Designing a minibinder for a NO VEIN C-terminal domain

The target is the Protein NO VEIN C-terminal domain-containing protein from Halobacteria.

Target sequence: MSRSSNASRYGSLAEKYLADERGLVLDGQHTSWCDARFQNGTPVEIKSAMVSTGYFQIYRKYHEKLREAGGWYGFVVYREHGDEIRVLKTRMTRPSRLPLQSLWSPTGGHRDSEKAKISFSEICCD

Starting binder: QAIDYVDTTPLPGGRFRLDVRFAPDATPEERAAALADHLRKLEKFRQKVLAQMAAEAAEEGQQ

A model of the two together, with the target as the first chain:
């Protein structure tokens, strides 16, 4: 019962919730930069986080692939509930709608790695 | 695509709050079609939620 096992389980439950909510087709392990697609094939990257975490992490290279493909993010904010989750809010939005420009930072001087932490309020404060 | 974003917040009783922003160049017809498609899918999902709530209530009644 490691922490990574629980996080993987909750992430999978969040993906299933959003896929059921929005009628998405889960891609399994066929595409490394998105988790799902609309029925017309438009890619969706699903990000989930517990409400206590307060933010999502986005890697720039995958963000740019998603944007170039005309894709969407699906964000899921949830609370733990035993072996299940309680979803508090979902957002479907375009990569271009996220205010990430000032949030990109190098990951410890590593090569092509840039990431952003974007808070729940920054995503939802429109 | 006619929608810039959609927020969905579950509420008690299997209800949902929706906040939708349409793309500025979406026509009224495109807005109506996109919203109707979204609502149709959400209603199907809502019925699944209500069914799960009813099943959980029945399980509690067995204890």
């Amino acid at each position: 019962m490691s922490r990574s096992s629980n996080a993987s389980r909750y992430g999978s439950l969040a993906e299933k919730y959003l896929a059921d909510e929005r009628g998405l087709v889960l891609d399994g392990q066929h595409t490394s930069w998105c988790d799902a697609r609309f029925q017309n094939g438009t890619p969706v990257e699903i990000k989930s986080a517990m409400v206590s975490t307060g933010y999502f992490q986005i890697y720039r290279k995958y963000h740019e692939k998603l944007r170039e493909a005309g894709g969407w993010y699906g964000f899921v904010v949830y609370r733990e509930h035993g072996d299940e989750i309680r979803v508090l809010k979902t957002r479907m939005t375009r990569p271009s709608r996220l205010p990430l420009q000032s949030l990109w930072s190098p990951t410890g001087g590593h090569r092509d790695s840039e990431k952003a932490k974007i808070s729940f309020s920054e995503i939802c404060c429109d | 695509q006619a929608i810039d974003y959609v927020d969905t917040t579950p509420l008690p009783g299997g209800r949902f709050r929706l906040d939708v922003r349409f793309a500025p160049d979406a026509t009224p017809e495109e807005r109506a079609a996109a919203l109707a498609d979204h609502l149709r899918k959400l209603e199907k999902f809502r019925q699944k939620v209500l069914a799960q709530m009813a099943a959980e209530a029945a399980e509690e009644g067995q204890q």

Every structure and change in binding described here is a computed prediction, not a measurement.

1. Is the Asp7 to Trp variant worth synthesizing for tighter binding? No, it is predicted to bind far worse. Asp7, on the binder's first strand, forms salt bridges with the target's Lys89 and Arg91. Trp touches both and reaches Thr90, Ile123 and Cys124, but brings a bulky, uncharged ring to a site that may have little room.

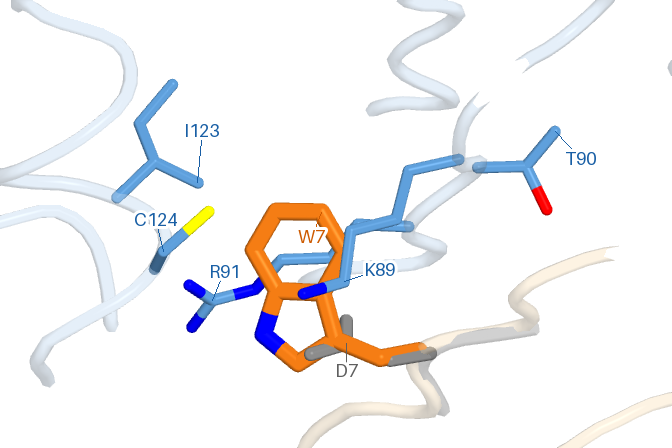
Asp7 to Trp near the target's Lys89, Arg91 and Cys124, with the old side chain gray, the new one orange and target residues blue. The close-ups each come from a single predicted structure, whose polar contacts are dashed; the text counts only contacts that most of the models share.

2. Before Asp7 to Asn goes on the order sheet, does it hurt binding? No, it is predicted to be essentially neutral. Asn gives up both salt bridges but hydrogen bonds to the target's Arg91. A small polar side chain seems sufficient here, even without a charge.

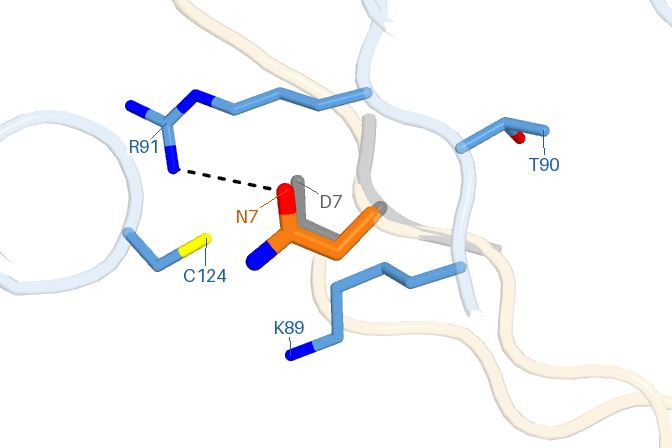
Asp7 to Asn beside the target's Lys89 and Arg91.

3. If we introduce Phe16 to Ile, does binding go down? No, predicted binding goes up, and this becomes the running best. Phe16, on the binder's second strand, only grazes the target's Tyr17, and Ile makes no lasting target contact. Elsewhere, binder Thr8 gains hydrogen bonds to the target's Glu21 and Thr90, and the target's Arg22 trades binder His38 for the backbone of Val6. Binder Arg21 also no longer sits close to the like-charged target Arg97. The benefit may be indirect, coming from how the binder settles.

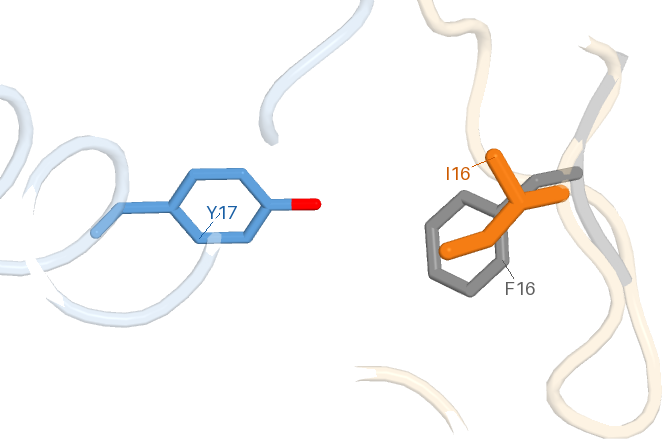
Phe16 to Ile near the target's Tyr17.

4. Compared with the running best, does Phe45 to His improve binding? No, predicted binding declines sharply. Phe45, on the binder's helix, rests against the target's helical residues Tyr17, Asp20 and Glu21. His hydrogen bonds to Tyr17 and Asp20, but its smaller, polar ring probably covers this surface less well.

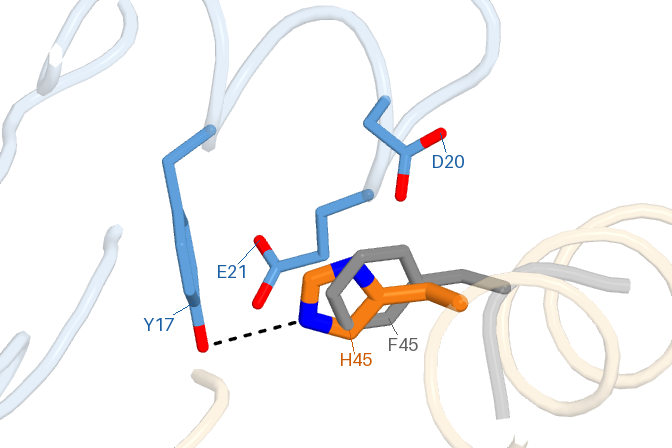
Phe45 to His with the target's Tyr17, Asp20 and Glu21.

5. What effect does Tyr5 to Gln have? A neutral one: predicted binding is about the same. Tyr5, on the binder's first strand, lies against the target's Arg91. Gln keeps that contact, reaches Arg97 and hydrogen bonds to Thr93, so an aromatic ring appears dispensable here.

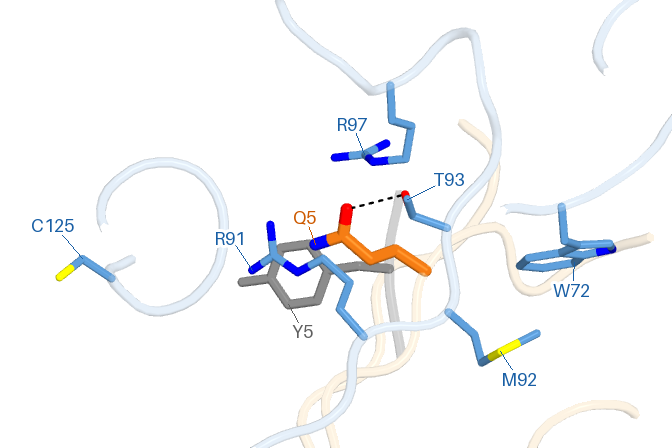
Tyr5 to Gln among the target's Arg91, Thr93 and Arg97.

6. Is Thr8 to Val predicted to improve on the running best? Yes, and it is carried forward alongside Ile16. Both residues pair the binder's first strand with the target's Thr90 through the backbone, and both touch the target's Glu21. Val loses Thr's additional hydrogen bonds to those two residues. It has a similar branched shape that suits a strand, and its methyl group may be easier to bury than a hydroxyl.

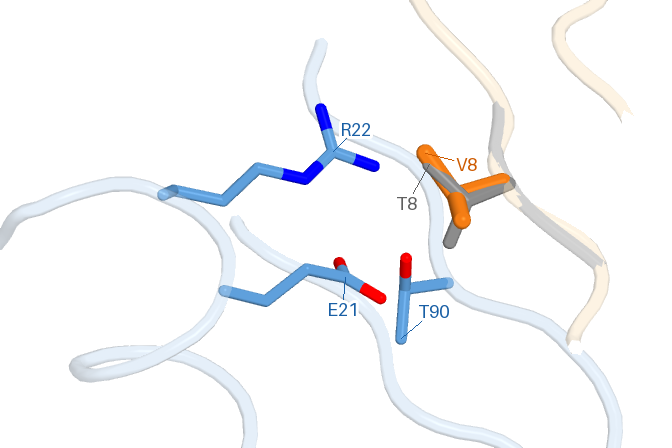
Thr8 to Val between the target's Glu21, Arg22 and Thr90.

7. Is Lys48 to Arg worth making for tighter binding? Probably not, as predicted binding looks unchanged. From the binder's helix, either residue forms a salt bridge with the target's Asp20. Arg adds a hydrogen bond to that residue's backbone, with no apparent benefit.

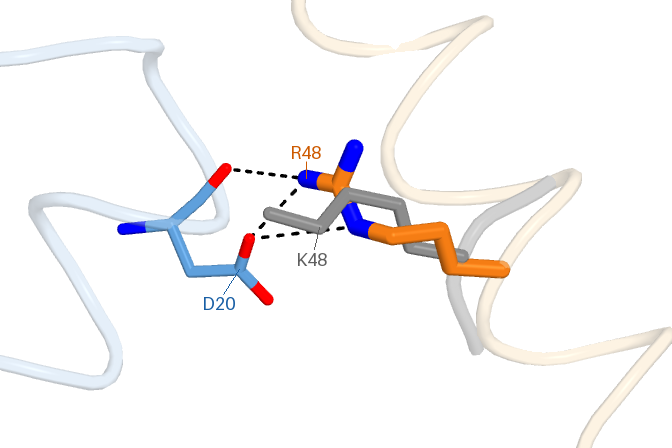
Lys48 to Arg next to the target's Asp20.

8. Would ordering Ala23 to Lys cost us any binding? Yes, predicted binding suffers. Neither residue makes a steady target contact from this binder loop. Elsewhere, binder Gln1 and Asp4 gain contacts with the target's Trp72 and Arg94, respectively, so the contacts do not explain the decline.

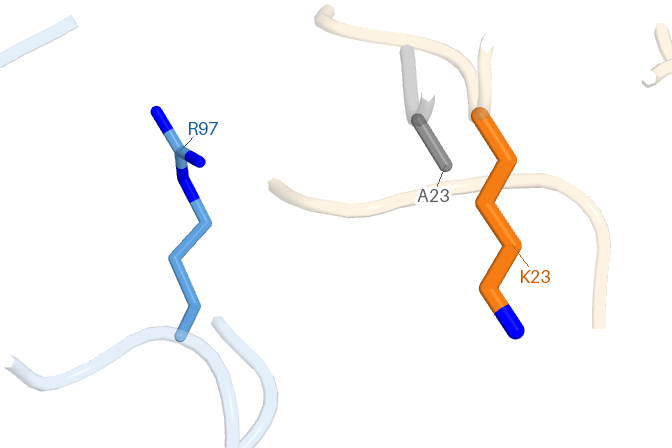
Ala23 to Lys, shown with the target's Arg97.

9. Does binding go down with Tyr5 to Asp? Yes, it is predicted to drop steeply. Binder Tyr5 now lies across the target's Arg91 and Thr93, whereas Asp forms salt bridges with Arg91 and Arg97. Meanwhile, binder Ile3, Pro10 and Lys41 lose their contacts with the target's Trp72, Val87 and Arg22. Unlike the longer, neutral Gln, Asp may gain its partners at the expense of the wider fit, and it is also a poor strand former.

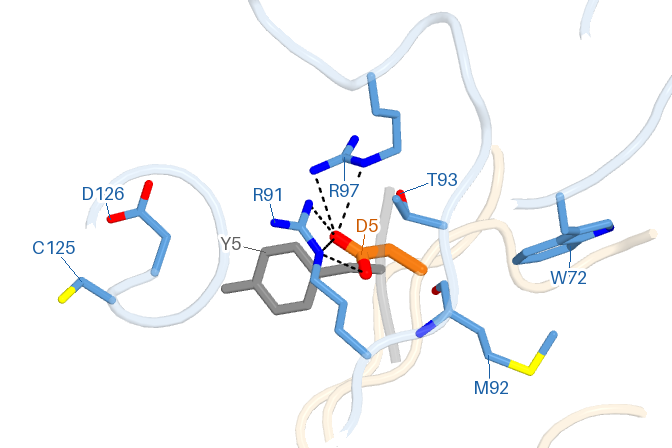
Tyr5 to Asp among the target's Arg91, Thr93 and Arg97.

10. Does the Asp4 to Glu version bind better than the running best? No, the two are predicted to be on a par. Asp4, early in the binder's first strand, touches the target's Arg97 and hydrogen bonds through its backbone to Thr93. The longer Glu keeps both, adding a salt bridge to Arg97 and a backbone bond to Arg94. Either acid seems to suit this basic neighbourhood.

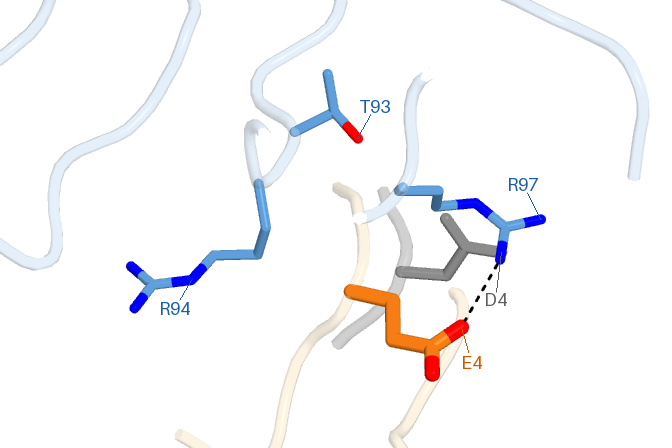
Asp4 to Glu near the target's Thr93, Arg94 and Arg97.

11. How would you characterise Asp7 to Gln? Strongly unfavourable, by the prediction. The variant cannot be placed reliably on the target, so we cannot say what replaces the salt bridges to the target's Lys89 and Arg91. With Asn tolerated but Gln and Trp not, length seems to matter more than charge.

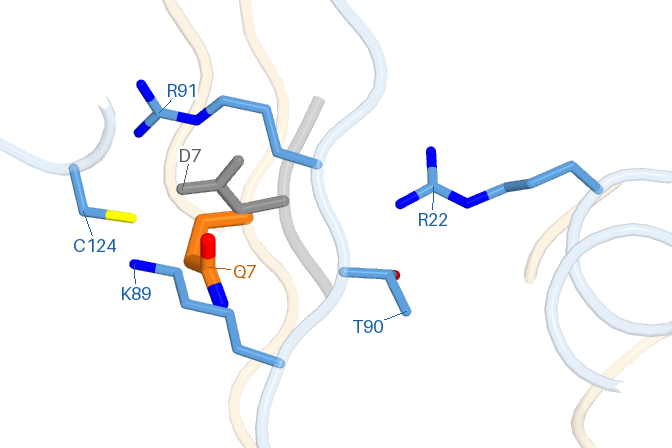
Asp7 to Gln, overlaid on the earlier design's pose, near the target's Lys89 and Arg91.

12. Is Phe45 to Tyr expected to be an improvement? No, it is roughly equal. Tyr loses the contact with the target's Tyr17 but stays against Asp20 and Glu21. Keeping the six-membered aromatic ring is probably what allows this.

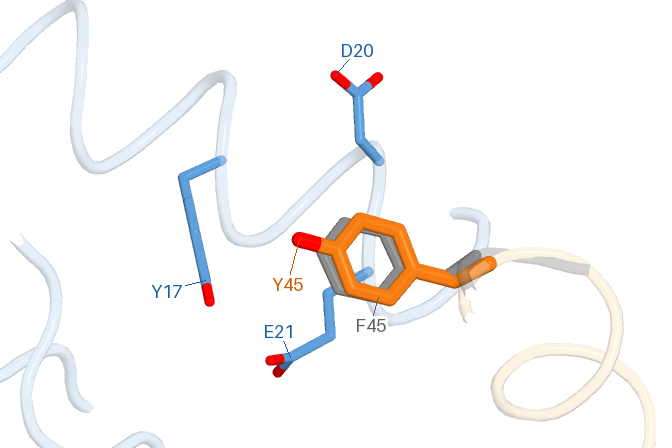
Phe45 to Tyr with the target's Tyr17, Asp20 and Glu21.

13. Does Phe45 to Met deserve synthesis if we want tighter binding? No, its predicted binding is much weaker. Where Phe rests firmly on the target's helix, Met only brushes Asp20, Glu21 and Arg22. Binder Lys41 and Leu42 lose contacts too, and Lys48 loses its salt bridge. A flexible chain seems unable to support the binder's helix as a flat ring does.

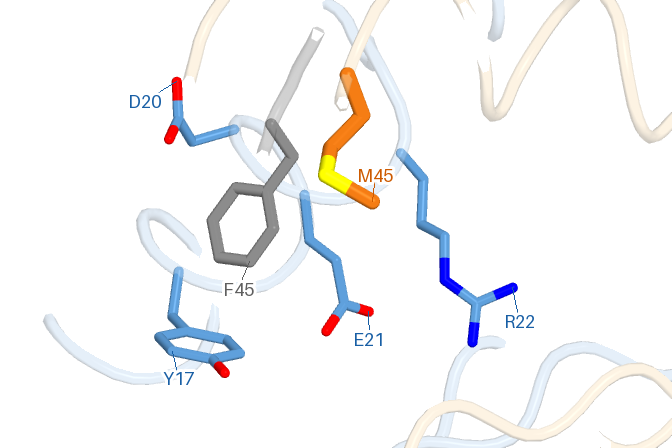
Phe45 to Met beside the target's Tyr17, Asp20, Glu21 and Arg22.

14. Before we order Leu42 to Tyr, does it hurt binding? Yes, the predicted loss is large. Leu42, on the binder's helix, touches the target's Glu21, whereas Tyr meets Arg22 and Phe38 instead. Binder Phe45 also slips away from the target's Tyr17 and Asp20, suggesting that the larger residue displaces the helix.

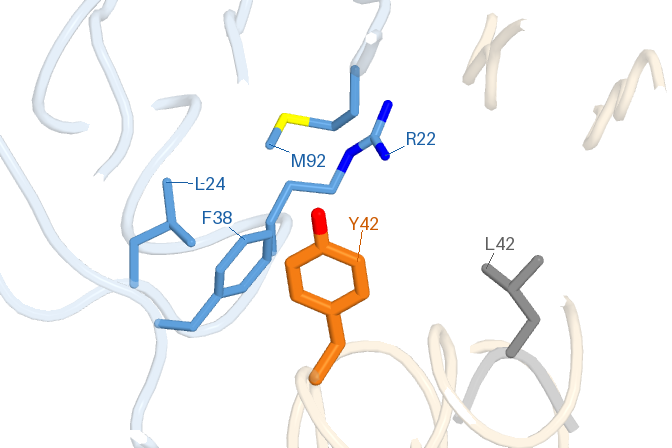
Leu42 to Tyr near the target's Arg22 and Phe38, with the old binder overlaid on the new pose.

15. If we put in Tyr5 to Arg, does binding fall? Yes, it is predicted to drop. Arg keeps Tyr's contacts with the target's Arg91 and Thr93 and adds a salt bridge to Asp126, but places its positive charge close to that of Arg91. Repulsion may outweigh the new pairing. Of the residues tried here, only the neutral ones hold up.

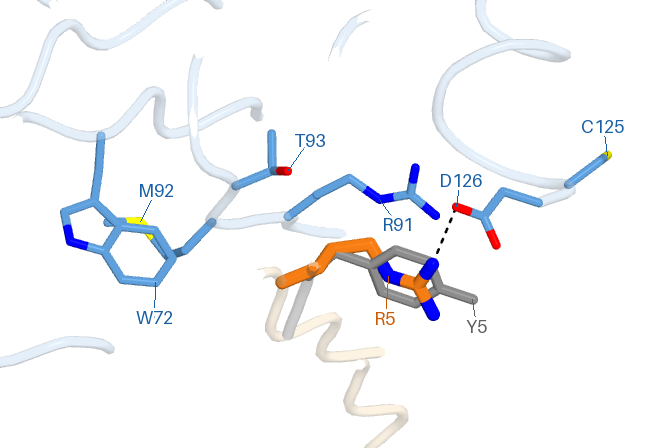
Tyr5 to Arg among the target's Arg91, Thr93 and Asp126.

16. Against the running best, has Phe45 to Leu improved binding? No, predicted binding has declined greatly. Leu gives up Phe's hold on the target's Tyr17 and Asp20 and only skims Glu21 and Arg22, while binder Lys41 and Leu42 again lose contacts. As with Met, hydrophobicity alone appears insufficient.

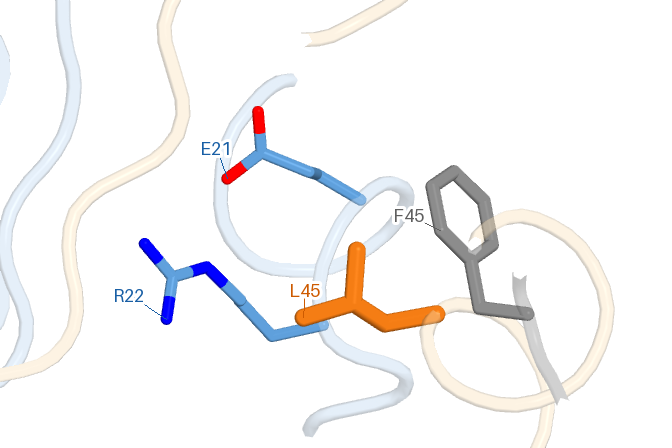
Phe45 to Leu near the target's Glu21 and Arg22, with the old binder overlaid on the new pose.

17. What does Thr9 to Arg do to binding? The predicted effect is very unfavourable. Thr9, on the binder's first strand, only lightly meets the target's Leu88 and Lys89, and the variant yields no trustworthy bound structure. A long, positive side chain near Lys89 could be the problem, but there are no contacts to confirm it.

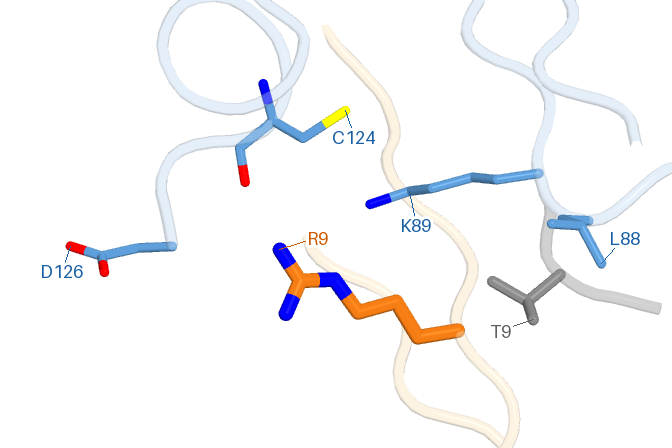
Thr9 to Arg, overlaid on the earlier design's pose, near the target's Leu88 and Lys89.

18. Is Asp4 to Phe predicted to beat the running best? No, it is a large step backward. Asp sits by the target's Thr93 and Arg97, but where the Phe variant would sit is uncertain. Since Glu is tolerated, a bulky hydrophobic ring may be a poor substitute for an acid at this polar site.

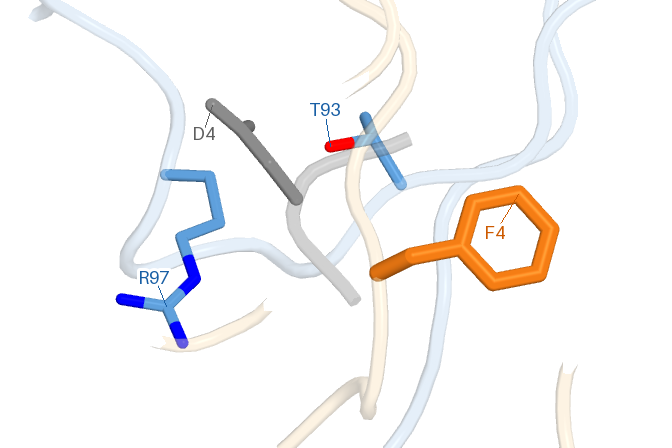
Asp4 to Phe, overlaid on the earlier design's pose, near the target's Thr93 and Arg97.

19. Is Gln1 to Gly worth synthesizing for tighter binding? Probably not, since predicted binding stays about level. Gln1, at the binder's tip, touches and hydrogen bonds to the target's Arg94, while Gly makes no lasting contact. This peripheral interaction seems to contribute little.

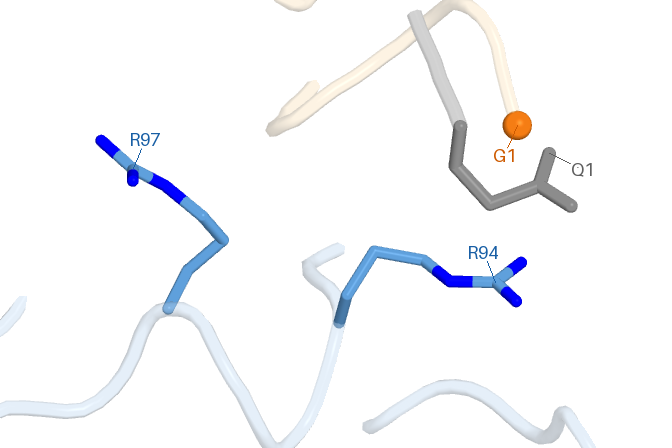
Gln1 to Gly near the target's Arg94 and Arg97.

The best design overall carries two mutations, Phe16 to Ile and Thr8 to Val. It is predicted to bind better than the starting binder, and its interface is modelled with confidence.

Final binder: QAIDYVDVTPLPGGRIRLDVRFAPDATPEERAAALADHLRKLEKFRQKVLAQMAAEAAEEGQQ

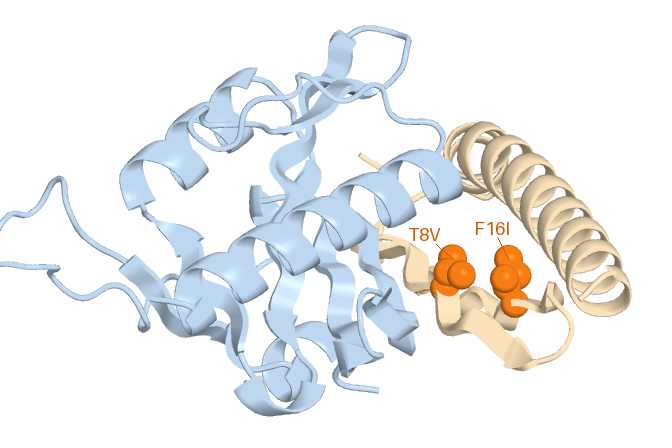
The whole final complex, with the target pale blue, the binder pale orange and the side chains that differ from the start as orange spheres.

What does this target want from a binder? First, the predictions favor a strand that pairs with its own, with the backbones of binder Val6 and Val8 bonded to the target's Met92 and Thr90. Along that strand they favor an acid at position 4, neutral Tyr or Gln at 5, short Asp or Asn at 7, and Val over Thr at 8. Just off the interface, they prefer Ile to Phe at 16.

Second, they favor a binder helix seated against the target's Tyr17 to Arg22 stretch, with Leu at position 42, Phe or Tyr at 45, and Lys or Arg at 48 to meet the target's Asp20.

They argue against Phe at binder position 4, either charge at 5, longer side chains at 7, Arg at 9, Lys at 23, Tyr at 42, and His, Met or Leu at 45. Across these predictions, a side chain's fit is a better guide than the hydrogen bonds or salt bridges it adds.